Scientist: The starting design is a 78-residue minibinder against the GGDEF domain of the Escherichia coli oxygen sensor DosP.

Target sequence: VSPVVYLIGVDHIQDVIDSLGYAWADQALLEVVNRFREKLKPDQYLCRIEGTQFVLVSLENDVSNITQIADELRNVVSKPIMIDDKPFPLTLSIGISYDLGKNRDYLLSTAHNAMDYIRKNGGNGWQFFSP

Starting binder: MIKEIIEKFKKDIEEWFPGRSDQLIKAIEEAKSVDEALNILANAFGSAYARARKGKLNPEEVKKRFEEVVKIVEELEQ

Structure prediction before any mutation:
């Protein structure tokens, strides 16, 4: 079974860092992580990369399950993040790459391209890599 | 082998990606390896499935062809 990679970016996180500082942005990112971990299944692996992005790896080859996982990941932030009892709405852009896992650079590059495409088209969504 | 992959899935590519099929076939033809060609197909058919869920394509047909791509990938890994 080949891995599926979900590269997850928090939309507008740099604007939050620029306006409120890294400490506030980090609190929001930590809450997002906590929400992912509460829903994480035993066959899924999550890590944080580049300070503001997350990678989820799942061993899955059923396309309906892949798309369901993508919807669930995006919906983690459908309920606003609360910092000091104030709502802090965020959205996620998710790039999905189905890869044989033989070339780590290819896997990350294609997922990043898919995520960037969503961010450039309004964010708050997911897309499979497409050349 | 890439030519055989293209021939096997060409009608699906043309049907499900109108206006983009030549671009997609060219990307598969220019793939550096069979693995890359199959990854391009798998990702393209995943995107077609997303459209099928929304009623624009038949999801059962797209899922079946996605499964065929996955099976080819698994056979190459053995």
């Amino acid at each position: 079974v080949s891995p599926v990679v979900y590269l997850i970016g928090v939309d507008h996180i740099q604007d939050v860092i620029d306006s409120l500082g890294y400490a506030w942005a980090d609190q929001a990112l930590l809450e997002v992580v906590n929400r992912f971990r509460e829903k994480l299944k035993p066959d899924q692996y999550l890590c944080r990369i580049e300070g503001t992005q997350f990678v989820l790896v799942s061993l899955e080859n059923d396309v309906s399950n892949i798309t369901q996982i993508a919807d669930e990941l995006r919906n983690v932030v459908s309920k606003p993040i609360m910092i000091d009892d104030k709502p802090f709405p965020l959205t996620l852009s998710i790039g999905i790459s189905y890869d044989l896992g033989k070339n780590r650079d290819y896997l990350l590059s294609t997922a990043h391209n898919a995520m960037d495409y969503i961010r450039k088209n309004g964010g708050n969504g997911w897309q499979f890599f497409s050349p | 082998m890439i030519k055989e992959i293209i021939e096997k899935f060409k009608k699906d590519i043309e049907e499900w990606f109108p206006g983009r099929s030549d671009q997609l076939i060219k990307a598969i033809e220019e793939a550096k390896s069979v693995d890359e060609a199959l990854n391009i197909l798998a990702n393209a058919f995943g995107s077609a499935y997303a459209r099928a869920r929304k009623g624009k394509l038949n999801p059962e047909e797209v899922k079946k062809r996605f499964e065929e791509v996955v099976k080819i990938v698994e056979e190459l890994e053995q």

How does it sit on the target?

Colleague: It is helical, and the predictions cannot place it reliably. None of these binders has been made or tested; all structures and binding effects are computed.

Scientist: In the first trial, what happens to binding with R to N at position 20 and A to V at position 50?

Colleague: Predicted binding gets weaker, so the starting design remains the current lead. Position 20 lies in a binder loop and 50 in helix 3. Neither design settles into a clear placement, so contacts cannot explain the loss.

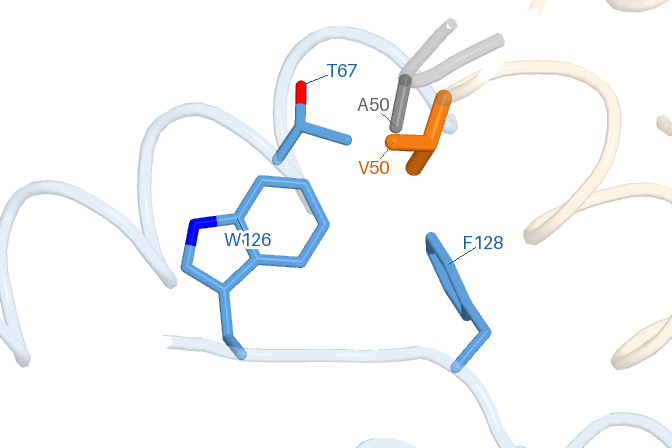
A to V at position 50 near target T67, W126 and F128, with the old side chain gray, the new one orange and target residues blue. Dashes in these pictures mark polar contacts in a single prediction; a bond that most other predictions lack is treated as absent in the text.

Scientist: Is the binder worse after E to R at position 77?

Colleague: No, it is predicted to bind about the same. Reversing this charge in helix 4 leaves the placement uncertain, and the mutation is dropped.

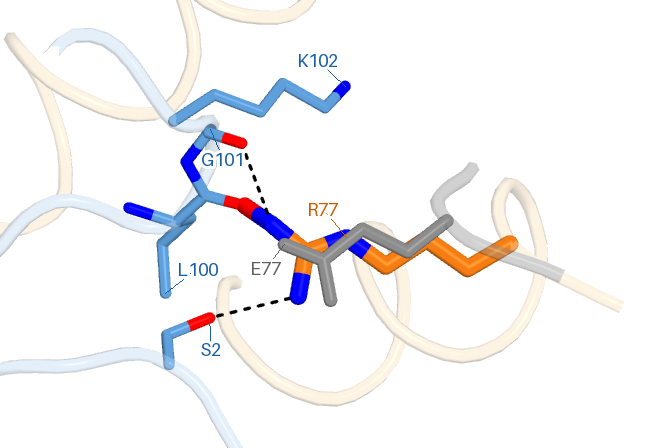
E to R at position 77, with target S2, L100, G101 and K102.

Scientist: What happens to affinity with N to T at position 39?

Colleague: Predicted affinity rises slightly, making this the current lead. The binder now has a defined placement, with its T39 in helix 3 against target Y106. Threonine's methyl group may suit that ring better than a polar amide does.

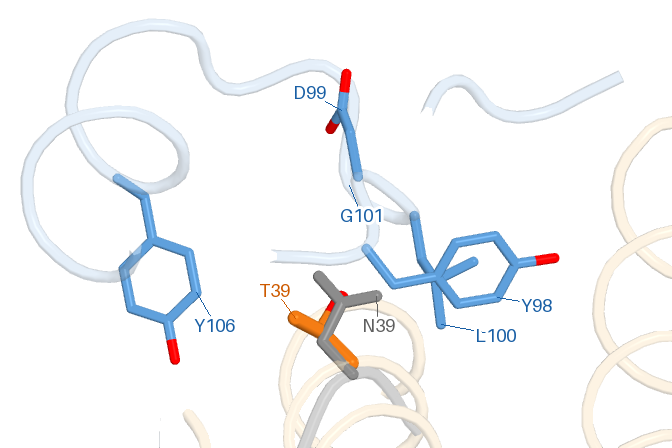
N to T at position 39, with target Y98, D99, L100, G101 and Y106.

Scientist: Does it attach better after R to E at position 20 and T to S at position 39?

Colleague: No, about as before in the predictions, and neither mutation is kept. The binder's loop loses hydrogen bonds to target S130 and the P131 backbone, while serine only grazes target Y98, L100 and Y106. Those loop bonds appear dispensable.

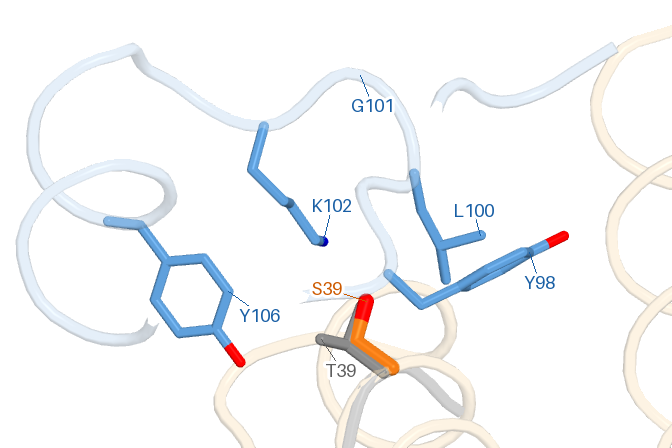
T to S at position 39, with target Y98, L100 and Y106.

Scientist: True or false: R to K at position 53 would favor binding over the current lead.

Colleague: False; modelled binding is essentially unaffected, so arginine stays. From helix 3, it touches and hydrogen-bonds to target T67 and forms a salt bridge with target D71. Lysine makes no lasting contact, and binder A42 and N43 lose their packing against target Y98. The contacts don't explain why this costs so little.

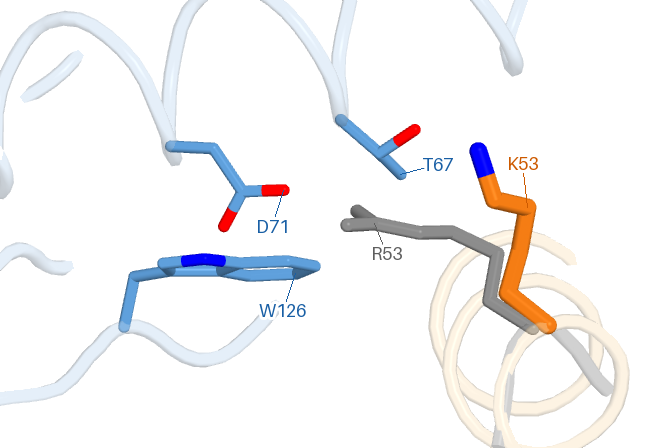
R to K at position 53, with target T67, D71 and W126.

Scientist: Is the interaction likely to be reinforced by W to F at position 16?

Colleague: No, it is predicted to be undermined, so tryptophan stays. Binder W16, in helix 1, has no persistent target contact, yet the placement becomes uncertain without it. Perhaps the larger ring supports the binder's own fold.

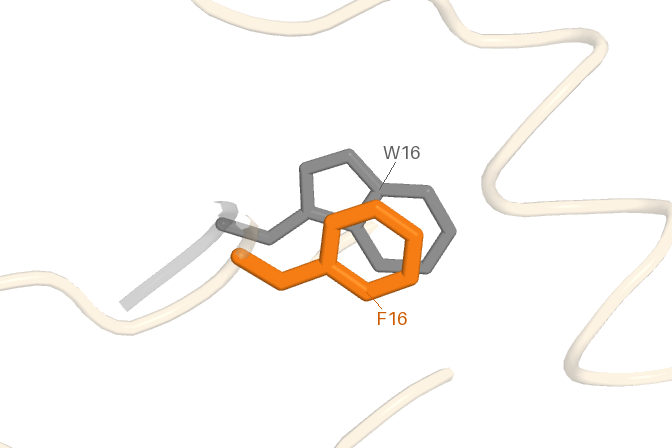
W to F at position 16, with no target residue close enough to draw.

Scientist: What happens to binding if we go with T to V at position 39?

Colleague: Predicted binding is roughly unchanged, and threonine stays. The similarly shaped valine leans on target L100 and K102 instead of Y106. Binder D35 gains a salt bridge to target K102, while binder N43 loses a hydrogen bond to the target's Y98 backbone. Such exchanges may cancel out.

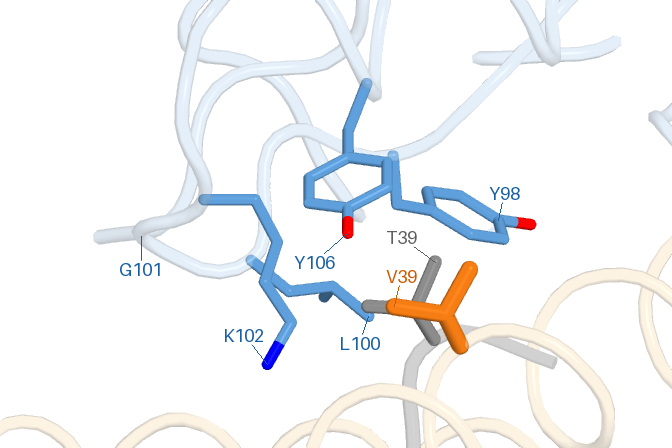
T to V at position 39, with target L100, K102 and Y106.

Scientist: Is the binder worse after S to N at position 47 and E to D at position 77?

Colleague: No, it is predicted to bind far better and becomes the current lead. In helix 3, serine only brushes target F128, whereas asparagine rests against it and hydrogen-bonds to its backbone. Binder position 77 merely trades a glancing contact with target S2 for one with K102. The amide's longer reach is a plausible cause, though this trial cannot separate the mutations.

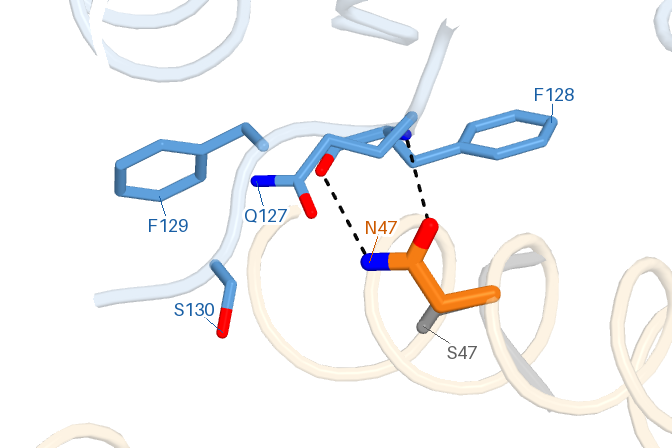
S to N at position 47, with target Q127, F128, F129 and S130.

Scientist: What happens to affinity with A to F at position 42 and N to W at position 47?

Colleague: Computed affinity holds steady, and neither is kept. In helix 3, alanine touches target Y98, while phenylalanine also reaches V4, N61 and I66. Tryptophan gives up the backbone hydrogen bond but spreads over target Y117, Q127, F128 and S130. The pair's added packing may compensate for that bond.

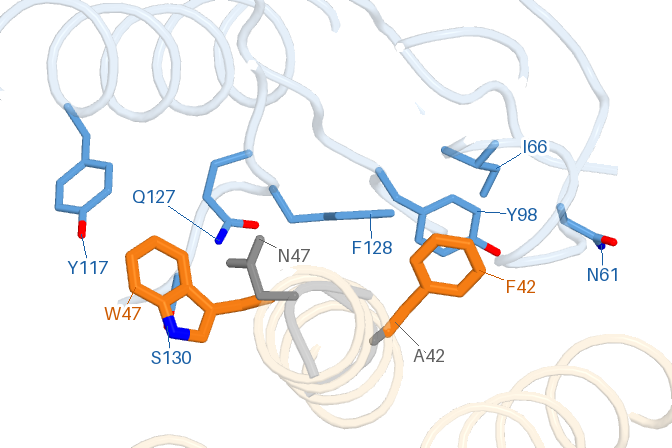
A to F at position 42 and N to W at position 47, with target I66, Y98, Y117 and F128.

Scientist: Does the binder attach better after V to A at position 73?

Colleague: Yes, it is predicted to attach better, and this becomes the current lead. Both side chains meet target L100 from helix 4, so the contacts don't explain the gain. Alanine generally favors helices more than valine does, and it might also ease crowding.

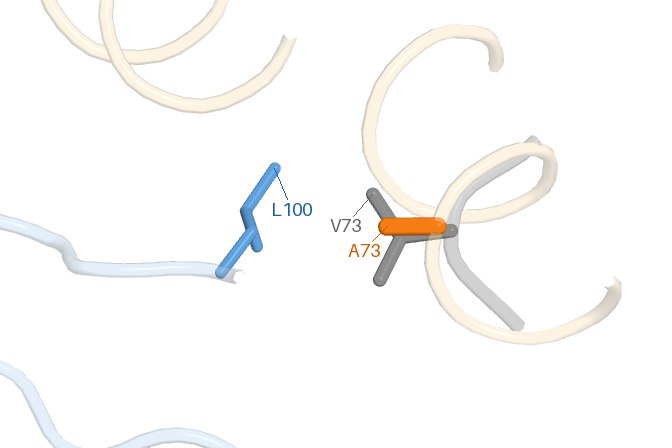
V to A at position 73, with target L100.

Scientist: True or false: E to L at position 36 would favor binding.

Colleague: False; predicted binding is about the same, so glutamate stays. Either residue lies against target Y106 from helix 3, suggesting that glutamate's carbon chain already supplies enough nonpolar surface.

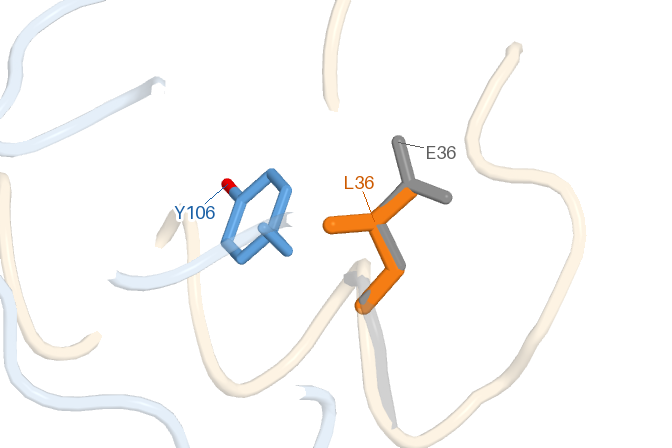
E to L at position 36, with target Y106.

Scientist: Is the interaction likely to be reinforced by N to S at position 47 and R to K at position 53?

Colleague: No, it is predicted to be severely undermined, and both are discarded. Serine loses the hydrogen bond to the target's F128 backbone. Lysine only skims target T67, without the D71 salt bridge, and binder N43 loses its packing against target Y98. Since lysine alone changes little in an earlier trial, losing asparagine is probably the main cost.

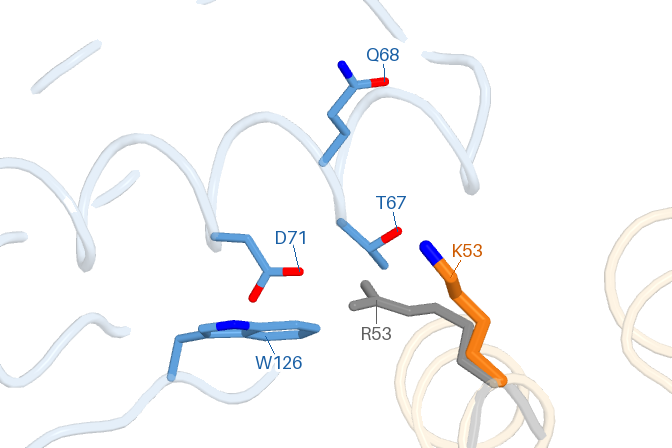
R to K at position 53, with target T67, Q68, D71 and W126.

Scientist: What happens to binding with R to K at position 53 and E to K at position 74?

Colleague: Nothing much in the predictions, so the current lead stands. Arginine's contacts with target T67 and D71 vanish again, and binder position 74, in helix 4, has no stable partner either way. Binder N47 is retained here, which strengthens the case that its removal drives the previous loss.

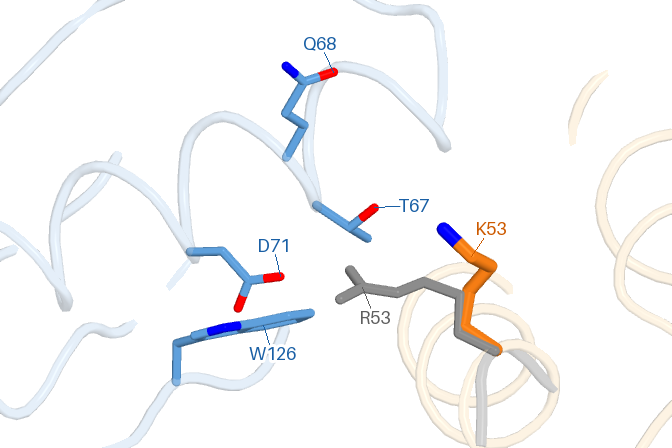
R to K at position 53, beside target T67, Q68, D71 and W126.

Scientist: Is the binder worse after I to V at position 40?

Colleague: No, it is expected to bind about the same, and isoleucine stays. Both residues touch target P131 from helix 3, so the extra carbon seems to add little.

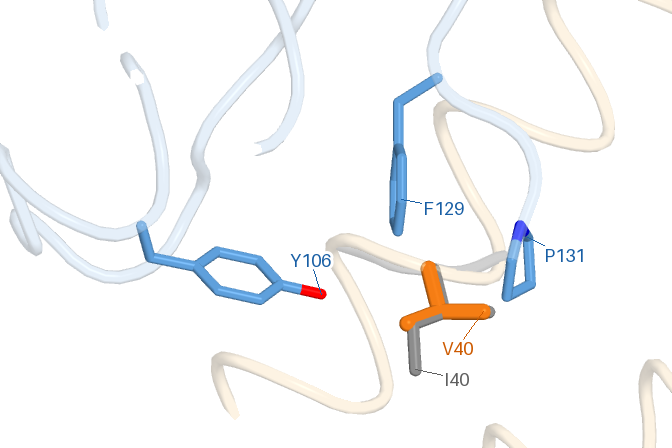
I to V at position 40, with target Y106, F129 and P131.

Scientist: What happens to affinity when Q to I at position 23 is introduced?

Colleague: Modelled affinity holds steady, and glutamine stays. From helix 2, it hydrogen-bonds to the target's P131 backbone, while nonpolar isoleucine hardly reaches that residue. Binder R20 picks up a bond to the same backbone, possibly standing in for it.

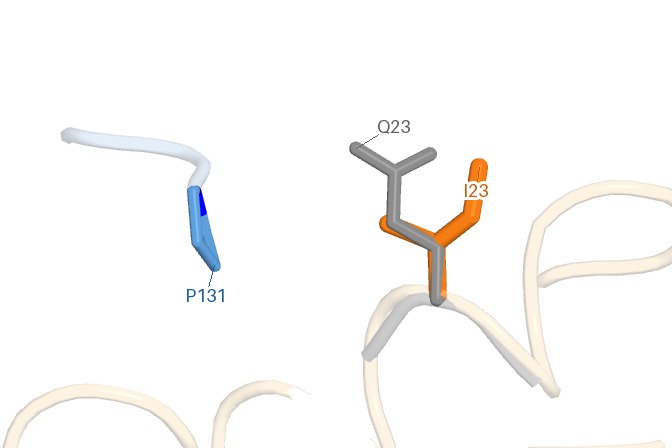
Q to I at position 23, with target P131.

Scientist: Does it attach better after N to L at position 47 and D to E at position 77?

Colleague: No, it is predicted to attach far less well, and both are dropped. In the current lead, binder N47 bonds to the target's F128 backbone, and binder D77 now forms a salt bridge with target K102. The variant has no reliable placement. Leucine is close to asparagine in size, but its side chain cannot hydrogen-bond. That may explain the loss, although the longer acid could contribute.

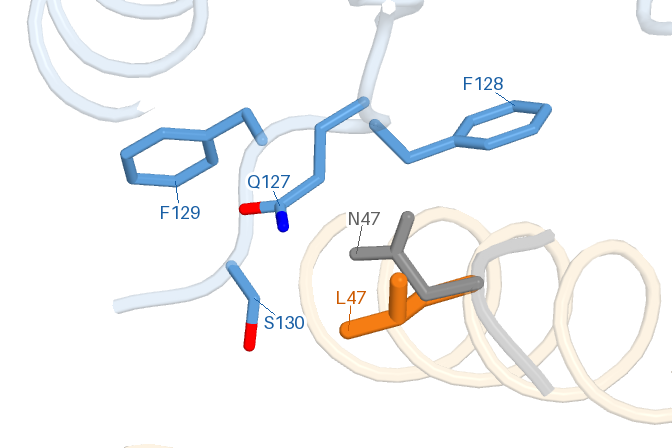
N to L at position 47, with target Q127, F128, F129 and S130.

Scientist: True or false: V to I at position 70 would favor binding.

Colleague: False; computed binding is essentially unaffected, and valine stays. Both meet target Y98 from helix 4. Isoleucine also reaches target N61, and binder F66 gains contact with target I66, without evident benefit.

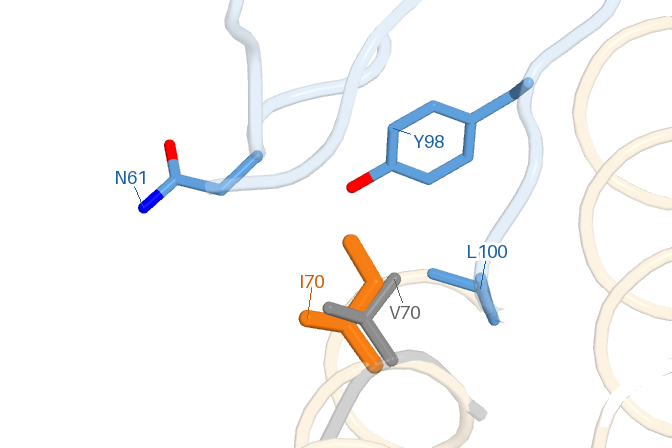
V to I at position 70, with target N61, Y98 and L100.

Scientist: Which design is best overall?

Colleague: The one carrying N to T at position 39, S to N at position 47, V to A at position 73 and E to D at position 77. It is predicted to bind far better than the start, with a confidently modelled interface.

Final binder: MIKEIIEKFKKDIEEWFPGRSDQLIKAIEEAKSVDEALTILANAFGNAYARARKGKLNPEEVKKRFEEVVKIAEELDQ

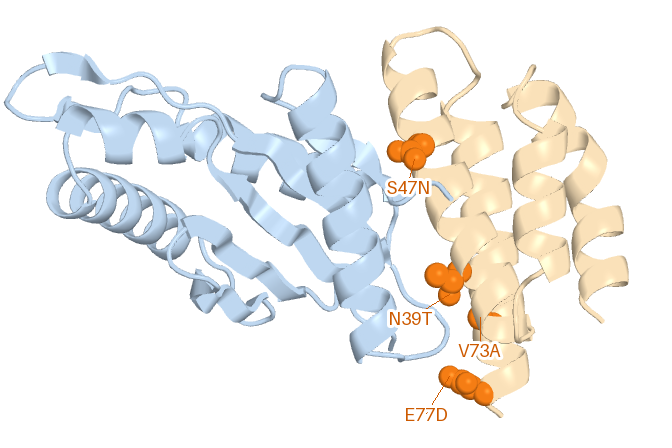
The final complex, with the target pale blue, the binder pale orange and side chains that differ from the start as orange spheres.

Scientist: So what does this target want from a binder?

Colleague: The predictions favor helices 3 and 4 laid across target Y98, L100, Y106 and F128. The clearest preference is for asparagine at binder position 47, whose amide reaches the target's F128 backbone. Nearby, binder N43 bonds to the target's Y98 backbone, and the binder's aromatic Y49 and F66 cover target V63, though no trial varies those three.

They also favor a compact residue such as threonine at binder position 39 and a small alanine at 73, against target L100. Aspartate at binder position 77 pairs with target K102, but its own contribution is unresolved.

The predictions argue against shrinking binder W16 and against serine or leucine at 47, although both of those come with a second mutation. Asparagine at 20 combined with valine at 50 is also disfavored. Extra hydrophobic surface at binder positions 23, 36 or 70 brings no predicted gain, and the salt bridge from binder R53 appears optional.